# Minibinder against RNA 3'-terminal-phosphate cyclase (ATP): replacements and the interface

Target, RNA 3'-terminal-phosphate cyclase (ATP), possibly a single domain of it: MLIIDGSYGEGGGQIVRTAVSLSALTKIPVKIINIRSKRKNPGIRAQHLNAIKAVADLCNAKVKNLIMGSEQIEFIPDEISDRKIFIDIETAGSISLVLQALFIASIFNNVEVEIKGGSQQLRFSIKKCIILNCYG

Starting design, a 77-residue minibinder: MKTLEEVAEDMKKLFESGDFTGKELRRASIRYNRVFVRLIKQLLEKSGDEDLKKVAKMVPKDKEYKKILKSAKKKED

Co-folded model of the target and the binder:
């Protein structure tokens, strides 16, 4: 299990999301400590929680201490499978953070995302988005 | 210019080595943020798929996206 200091770089939740996504991608369990410990309101906030939950759903992870304000979590990934991930805009917190985490975690798998909110219902393939990036 | 797949492969290799600092992981995150921002811009400008365009329009309205943009412009130290 890798141990990662989540306070590095003043990026807020950036290192936590990156570590969780790479844990899912590599299947290497991680413990993330000192999560946002230098911030006025330390620990996990709603937008981080929602991004971590999305990655956990993708790889069927067991996550310890995944609650608001937690300054350490353990993320124990399982297999990533081809699947549909559901995002509700009203509860997702931040769609950009959720997609950022999912894009790296799912890059070598076929993952479809369905986004619902208000009158909108959108469905797209992450692999299709990645293919469009190849030719700048 | 690295694709998203190439950046992901670099990050995967770094992570699998188990021999990296938090500084190195943060630098890798900045590189990924640059590619992510480019992807969103390409989806807005070039996609013929209406659902992808709608998704790409939602992302810049998100307050947290502005933080990703700022990180993508940072020097890697």
């Amino acid at each position: 299990m890798l141990i990662i200091d989540g306070s590095y770089g003043e990026g807020g939740g950036q290192i936590v999301r990156t570590a969780v996504s790479l844990s899912a991608l590599t299947k290497i369990p991680v413990k993330i400590i000192n999560i946002r410990s230098k911030r006025k309101n330390p620990g996990i906030r709603a937008q981080h929680l929602n991004a971590i939950k999305a990655v956990a759903d993708l790889c069927n992870a067991k996550v310890k201490n995944l609650i608001m304000g937690s300054e350490q979590i353990e993320f124990i990934p399982d297999e990533i499978s081809d699947r549909k991930i559901f995002i509700d805009i009203e509860t997702a917190g931040s769609i950009s953070l959720v997609l950022q985490a999912l894009f790296i975690a799912s890059i070598f798998n076929n993952v479809e995302v369905e986004i619902k909110g208000g009158s909108q219902q959108l469905r797209f393939s992450i692999k299709k988005c990645i293919i469009l990036n190849c030719y700048g | 210019m690295k694709t998203l797949e190439e950046v992901a492969e670099d990050m995967k290799k770094l992570f699998e080595s188990g021999d990296f600092t938090g500084k190195e992981l943060r630098r890798a995150s900045i590189r990924y943020n640059r590619v992510f921002v480019r992807l969103i811009k390409q989806l807005l400008e070039k996609s013929g798929d209406e659902d992808l365009k709608k998704v790409a329009k939602m992302v810049p309205k998100d307050k947290e996206y502005k933080k990703i943009l700022k990180s993508a412009k940072k020097k890697e130290d």

Every structure and every outcome on this page was computed by a model; none was measured.

## The site

The target enzyme works on the 3' ends of RNA. The minibinder sat across several target helices and the edge of a sheet. The surface was mostly greasy, with Ile107, Phe103, Ile104 and Leu22 on helices and Leu2, Ile4, Leu122 and Phe124 on strands. Polar spots broke it up: Gln14, Gln100, Ser94, Ser96 and Lys128.

The binder had four helices. In the starting design, helix 1 laid Leu4, Glu5 and Ala8 against target Ile107, and Phe15 into a pocket lined by Leu2, Ile4, Leu22, Ser23 and Thr26. Helix 2 ran from target Tyr8 past Gln14 and Gln100 to Cys129. Helix 3 covered Leu122 and Phe124, while helix 4 and the loop before it met Ser94, Ser96 and Leu97.

Each round below was compared with the working design, meaning the best design up to that point.

## Round 1: F20Y and K23M

The replacements F20Y and K23M were together expected to hurt binding badly, so the working design stayed as it was. Binder Phe20, in the loop after helix 1, had rested on target Leu2 and Ile4; Tyr20 kept only a marginal touch on Leu2. Lys23, at the start of helix 2, lay against target Tyr8, and Met23 did too. Tyr carries a polar hydroxyl that Phe lacks, which may have suited this greasy corner poorly. Nearby, Leu25 also lost Thr18 and Arg26 lost Tyr8, and the two replacements were not separated.

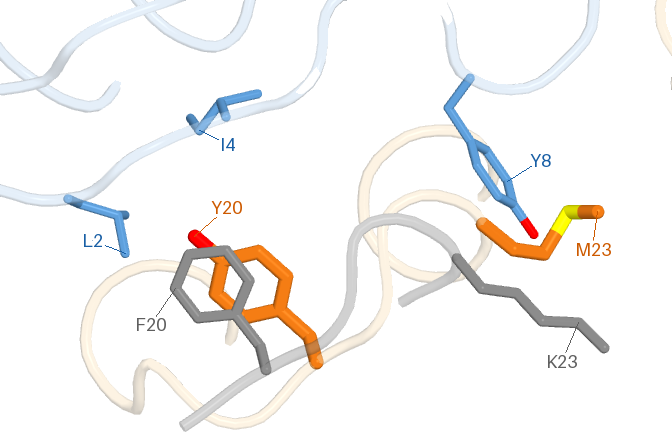
Close-up of F20Y and K23M near target Leu2, Ile4 and Tyr8, with the old side chains in gray, the new ones in orange and the target's residues in blue. In every panel, a dashed line is a polar contact in that particular model; the text follows the consensus of the predictions, so the two can differ.

## Round 2: K12I and I68S

K12I on helix 1 and I68S on helix 4 were expected to hurt badly as a pair, and neither was kept. Residue 12 packed on target Leu25 both as Lys and as Ile. At position 68, Ile had covered target Ser96, Leu97 and Gln100, whereas Ser68 held no lasting contact. Ser is smaller and more polar than Ile, so lost greasy contact is a likely part of the explanation. Ala8 also came away from Ile107, and Ser29 lost its hydrogen bond to Thr18.

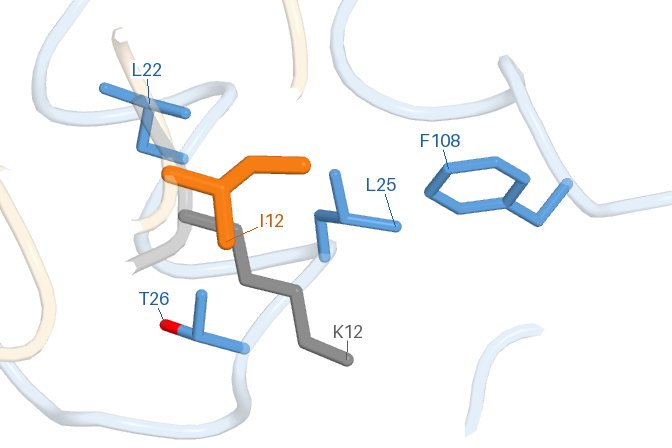
Close-up of K12I, with target Leu22, Leu25, Thr26 and Phe108.

## Round 3: S29A and M58I

With S29A on helix 2 and M58I on helix 3, binding was again expected to suffer badly, and the working design did not change. Ser29 had packed on target Gln14 and Thr18 and hydrogen-bonded to Thr18; Ala29 kept the packing but not the hydrogen bond. Met58 had reached Ile89, Gln120 and Leu122, all of which Ile58 lost. The binder also moved on the target, so the damage cannot be pinned on one side chain. Ile is shorter than Met in reach, which may have contributed.

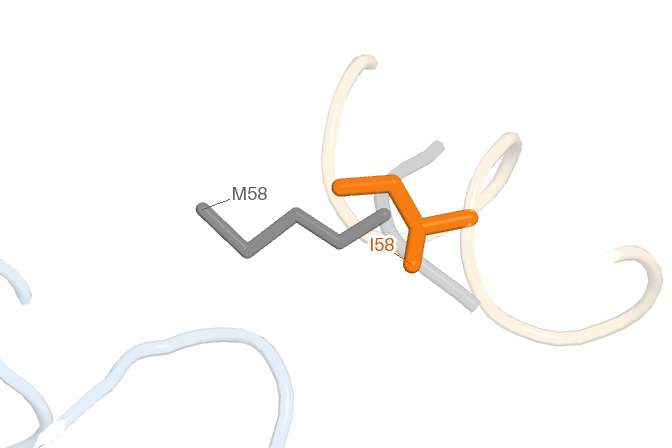
Close-up of M58I, with the old binder laid onto the new pose; no target residue lies close enough to be drawn.

## Round 4: G22M and S29A

G22M, at the start of helix 2, came with a second appearance of S29A. This pair was expected to help, and both replacements were carried forward. Gly22 had hardly met target Tyr8 and Ile15. Met22 packed on both, and on Ile4 and Asp5 as well. Ala29 again kept Gln14 and Thr18 while giving up the hydrogen bond to Thr18. A long, greasy side chain where there had been none is the likelier source of the gain, though S29A was not tested alone. There was a price nearby: Phe15 lost Ile4 and Ile28, and Lys23 lost Tyr8.

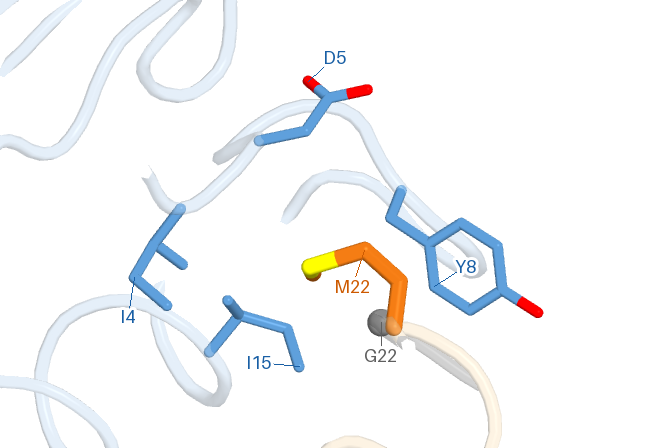
Close-up of G22M, with target Ile4, Asp5, Tyr8 and Ile15.

## Round 5: M58I and S71D

M58I returned, now alongside S71D on helix 4. The pair was expected to make next to no difference, and the working design was left alone. Met58 had been packing on target Ile89, Ile95, Ile115 and Gln120; Ile58 settled on Gln120 and Leu122 instead. Ser71 had no lasting contact, while Asp71 lay against Gln14. One greasy side chain seems to have stood in for another here, so Ile58 was not harmful in every setting.

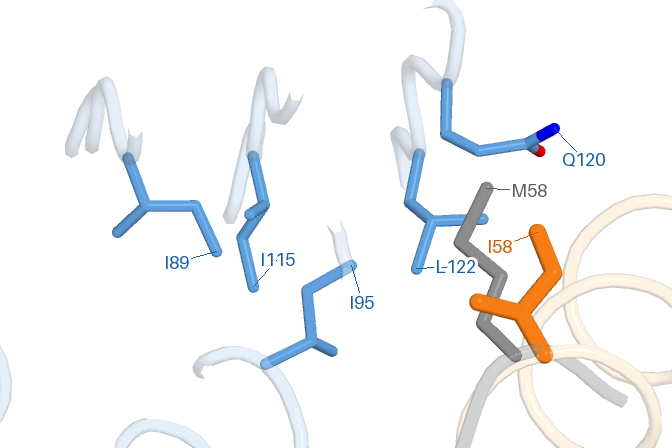
Close-up of M58I, with target Ile89, Ile95, Ile115, Gln120 and Leu122.

## Round 6: L25A and K46E

L25A and K46E, both on helix 2, were expected to hurt badly and were dropped. Leu25 had packed on target Ile4 and Ile15, and Ala25 held neither. Lys46 had been only at the fringe, near Gly136, and Glu46 lost even that. The binder shifted as well, with Leu4 leaving Ile130 and Ala29 leaving Gln14. Ala is probably too small to fill the space Leu25 had occupied, although K46E was present too.

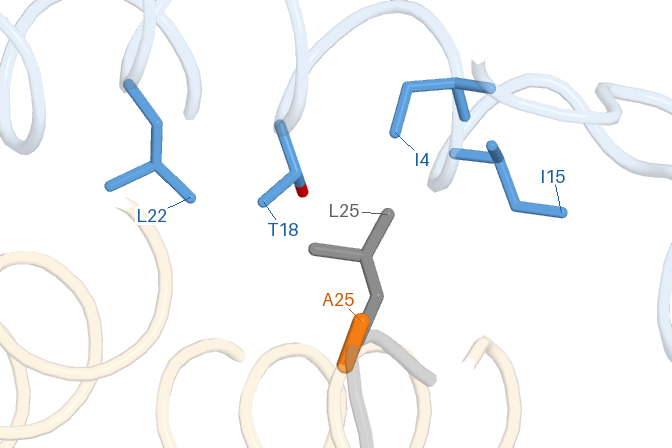
Close-up of L25A, with target Ile4, Ile15, Thr18 and Leu22.

## Round 7: L25V, A29H and R38I

Three helix 2 replacements, L25V, A29H and R38I, were expected to be badly harmful together, and the working design stood. Val25, like Ala25 before it, lost target Ile4 and Ile15. His29 kept Gln14 and Thr18 and added a hydrogen bond to Thr18, which evidently did not rescue the design. Arg38 had only grazed Asn133, and Ile38 met nothing. Val is shorter than Leu, so the same unfilled space is a reasonable suspect.

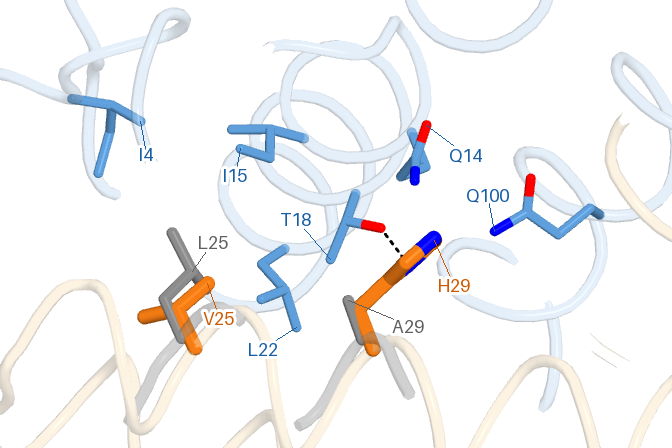
Close-up of A29H and L25V, with target Ile4, Gln14, Ile15, Thr18, Leu22 and Gln100.

## Round 8: L4I and Y65F

L4I on helix 1 and Y65F on helix 4 were expected to leave binding about where it was, and neither was adopted. Ile4 still packed on target Ile107 and Ile130, but the hydrogen bond from the residue's backbone to Asn133 was gone. Phe65 stayed against Ser96, and its backbone now hydrogen-bonded there. Both replacements preserved greasy or aromatic character, which fits the small effect.

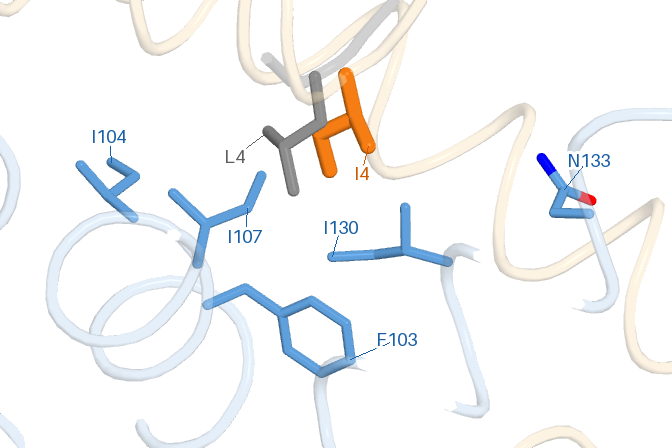
Close-up of L4I, with target Phe103, Ile104, Ile107, Ile130 and Asn133.

## Round 9: V7Y and V59L

V7Y on helix 1 and V59L on helix 3 were expected to do serious harm, so the working design held. Residue 7 had no lasting target contact as Val or as Tyr. Val59 had packed on target Ser96, which Leu59 only brushed. The binder shifted: Leu25 lost Ile4, Ala29 lost Gln14, and Tyr32 lost its hydrogen bond to the backbone of Gln100. The larger side chains may have forced that movement, but the contacts do not show which one was responsible.

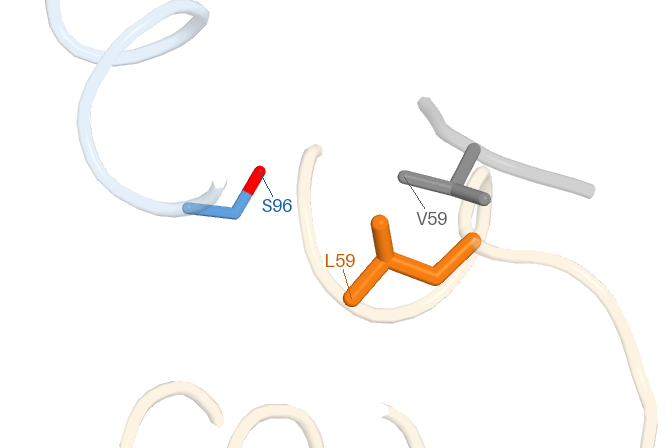
Close-up of V59L near target Ser96, with the old binder laid onto the new pose.

## Round 10: A8V, G18K and E64N

A8V on helix 1, G18K in the following loop and E64N on helix 4 were expected to help as a set, and all three joined the working design. Ala8 had packed on target Ile104 and Ile107; Val8 kept them and added Phe108. Gly18 had scarcely met Leu2, whereas Lys18 packed on Leu2 and Ile28. Asn64 kept Glu64's packing on Ser94 and Leu97 and gained a hydrogen bond to Ser94. Added side-chain bulk at positions 8 and 18 probably contributed, but nothing divided the credit among the three.

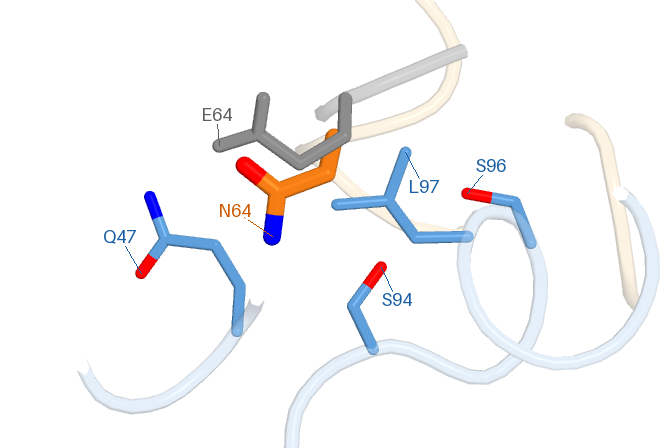
Close-up of E64N, with target Gln47, Ser94, Ser96 and Leu97.

## Round 11: K23V, S47L and D62L

K23V on helix 2, S47L in the next loop and D62L in the loop before helix 4 were expected to hurt, and the working design was retained. Residue 23 was marginal to target Tyr8 before and after, and Ser47 gave up only a faint touch on Leu132. The larger change was at Asp62, whose side chain had hydrogen-bonded to Ser94, Ser96 and the backbone of Ser96; Leu62 merely skimmed Ile95. A Leu side chain cannot hydrogen-bond, so that loss is a plausible cause, although the binder also shifted.

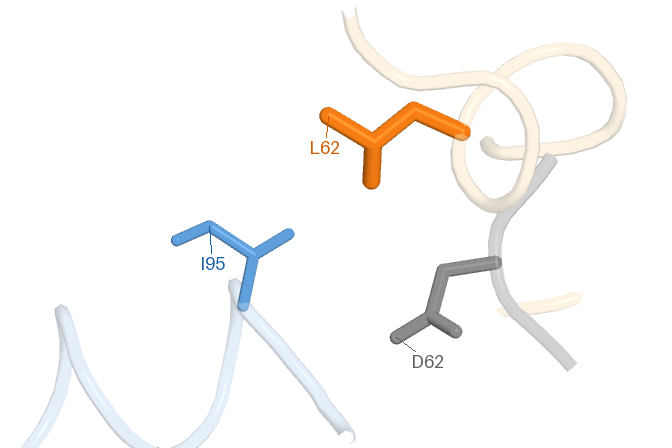
Close-up of D62L near target Ile95, with the old binder laid onto the new pose.

## Round 12: L4I, E9K and M58T

L4I reappeared with E9K, also on helix 1, and M58T on helix 3. The combination was expected to hurt badly and was not kept. Ile4 held target Ile107 but lost Ile130. Residue 9 packed on Phe108 as Glu and as Lys. Met58 had packed on Ile95 and Ile115, while Thr58 made only glancing contact with Ile95 and Gln120. Thr is smaller and more polar than Met, a likely handicap there, and Asp62 also lost its hydrogen bond to Ser94.

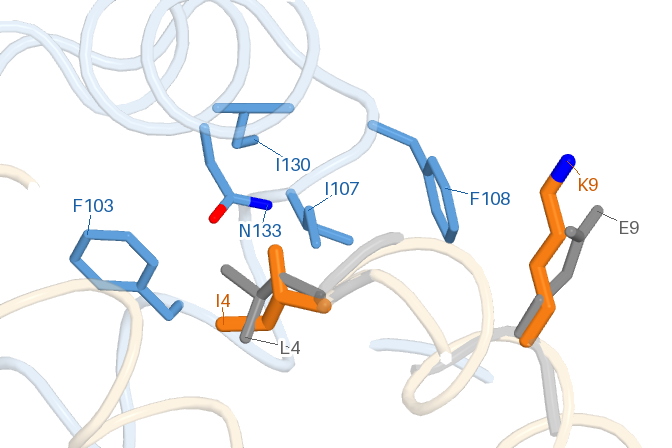
Close-up of L4I and E9K, with target Phe103, Ile107, Phe108, Ile130 and Asn133.

## Round 13: L4M, N33H and L43Y

L4M on helix 1, with N33H and L43Y on helix 2, was expected to weaken binding badly; the working design went on unchanged. Met4 kept target Ile107 and lost Ile130. Asn33 had hydrogen-bonded to both Gln14 and Gln100, but His33 reached only Gln100. Leu43 had packed on Cys129 and Leu132, and Tyr43 was left with a weak touch on Leu132. Tyr is bulkier than Leu and may not have fitted, but three sites changed at once.

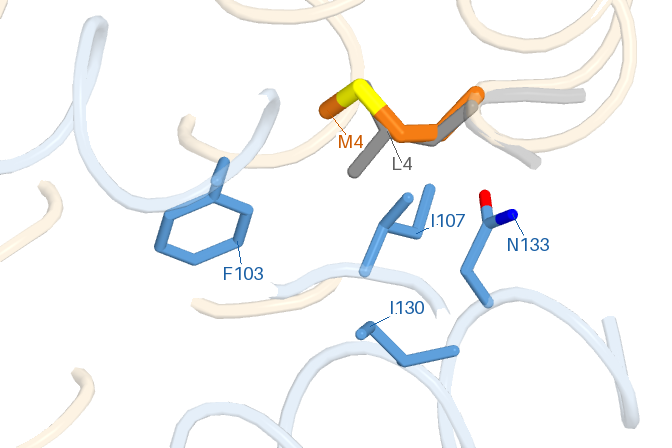
Close-up of L4M, with target Phe103, Ile107, Ile130 and Asn133.

## Round 14: E5L and Y65F

E5L on helix 1 and a second Y65F were expected to help, and both were carried forward. Glu5 had lain against target Ile107 and Ile130; Leu5 packed on Ile107 and Phe108. Phe65 kept what Tyr65 had, packing on Ser96 with a backbone hydrogen bond to it. Swapping a charged side chain for a greasy one beside Ile107 and Phe108 is the likelier reason for the gain. Lys12 also picked up Phe108, while Leu4 lost Ile130.

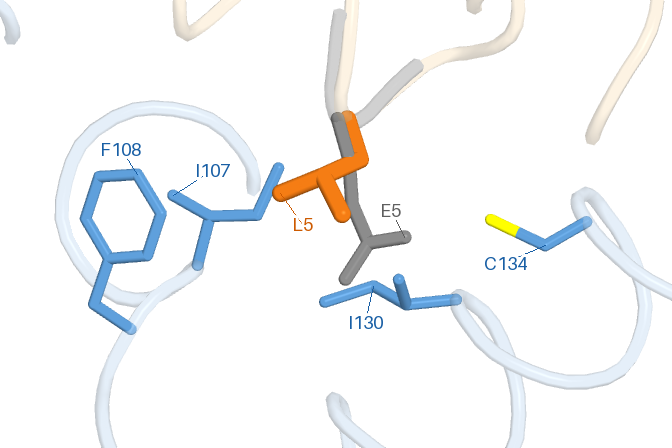
Close-up of E5L, with target Ile107, Phe108, Ile130 and Cys134.

## Round 15: R26Q and L52F

R26Q on helix 2 and L52F on helix 3 were expected to hurt, and the working design remained. Arg26 had packed on target Tyr8 and formed a salt bridge with Glu10; uncharged Gln26 kept Tyr8 but could not keep the salt bridge. Phe52 packed on Phe124, Lys128 and Cys129 just as Leu52 had, so its contacts suggest no fault. The lost charge pairing may explain part of the result.

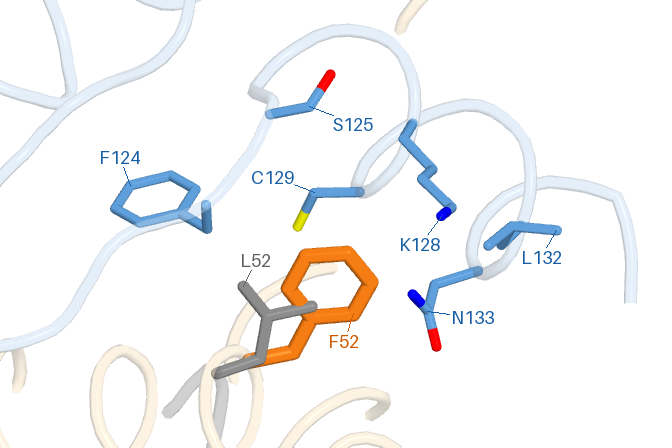
Close-up of L52F, with target Phe124, Ser125, Lys128, Cys129, Leu132 and Asn133.

## Round 16: F15L, F36Y and D49I

F15L on helix 1, F36Y on helix 2 and D49I in the loop before helix 3 were expected to hurt badly, and none was kept. Phe15 had filled a pocket of target Leu2, Ala19, Leu22, Ser23, Thr26 and Val30; Leu15 kept only Leu2, Leu22 and Thr26. Tyr36 held Phe36's packing and added hydrogen bonds to the backbone of Ser96 and Gln100. Asp49 had a salt bridge with Lys128, which Ile49 cannot form. The smaller side chain at 15 and the lost charge at 49 are both plausible causes.

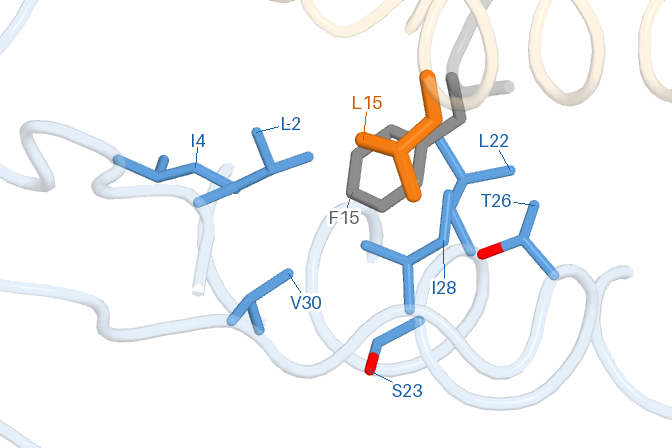
Close-up of F15L, with target Leu2, Ile4, Leu22, Ser23, Thr26, Ile28 and Val30.

## The final design

The best design was the one from Round 14, carrying E5L, A8V, G18K, G22M, S29A, E64N and Y65F. It was predicted to bind far better than the starting design, with a confidently modelled interface.

Final design: MKTLLEVVEDMKKLFESKDFTMKELRRAAIRYNRVFVRLIKQLLEKSGDEDLKKVAKMVPKDKNFKKILKSAKKKED

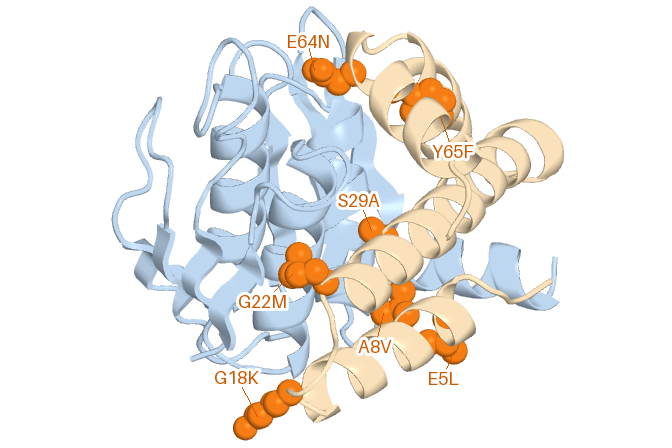
The whole final complex, with the target in pale blue, the binder in pale orange and the side chains that differ from the start as orange spheres.

## What this target wants from a binder

The predictions favored greasy side chains along helix 1. Leu5 and Val8 suited target Ile107 and its surroundings, and Phe15 filled the pocket around Leu22 and Thr26. Position 4 tolerated Ile in one pairing, so its exact shape looked less critical.

At the start of helix 2, they favored Met22 and Leu25 against Ile4 and its neighbors. Both shorter side chains tried at 25 lost their contacts in rounds expected to hurt badly. At position 29, a hydrogen bond to Thr18 did not decide the outcome: a round without it was expected to help, and one with it to hurt.

Polar groups appeared useful where they had a definite partner: Asp62 and Asn64 at Ser94 and Ser96, Asn33 at Gln14 and Gln100, Arg26 at Glu10, and Asp49 at Lys128. Replacements that broke these pairings fell in harmful rounds, though always in company.

On helices 3 and 4, the predictions favored greasy side chains at 58 and 68. Met58 was the safest choice, Ile58 gave mixed results, and Thr58 fared badly alongside other changes. Phe65 was accepted in both of its pairings.

The things to avoid, then, are shortening the side chains that fill greasy pockets, putting small polar ones in their place, and removing a charged or hydrogen-bonding group that already has a partner. Most rounds combined replacements, so single-position lessons remain tentative until each change is tested alone.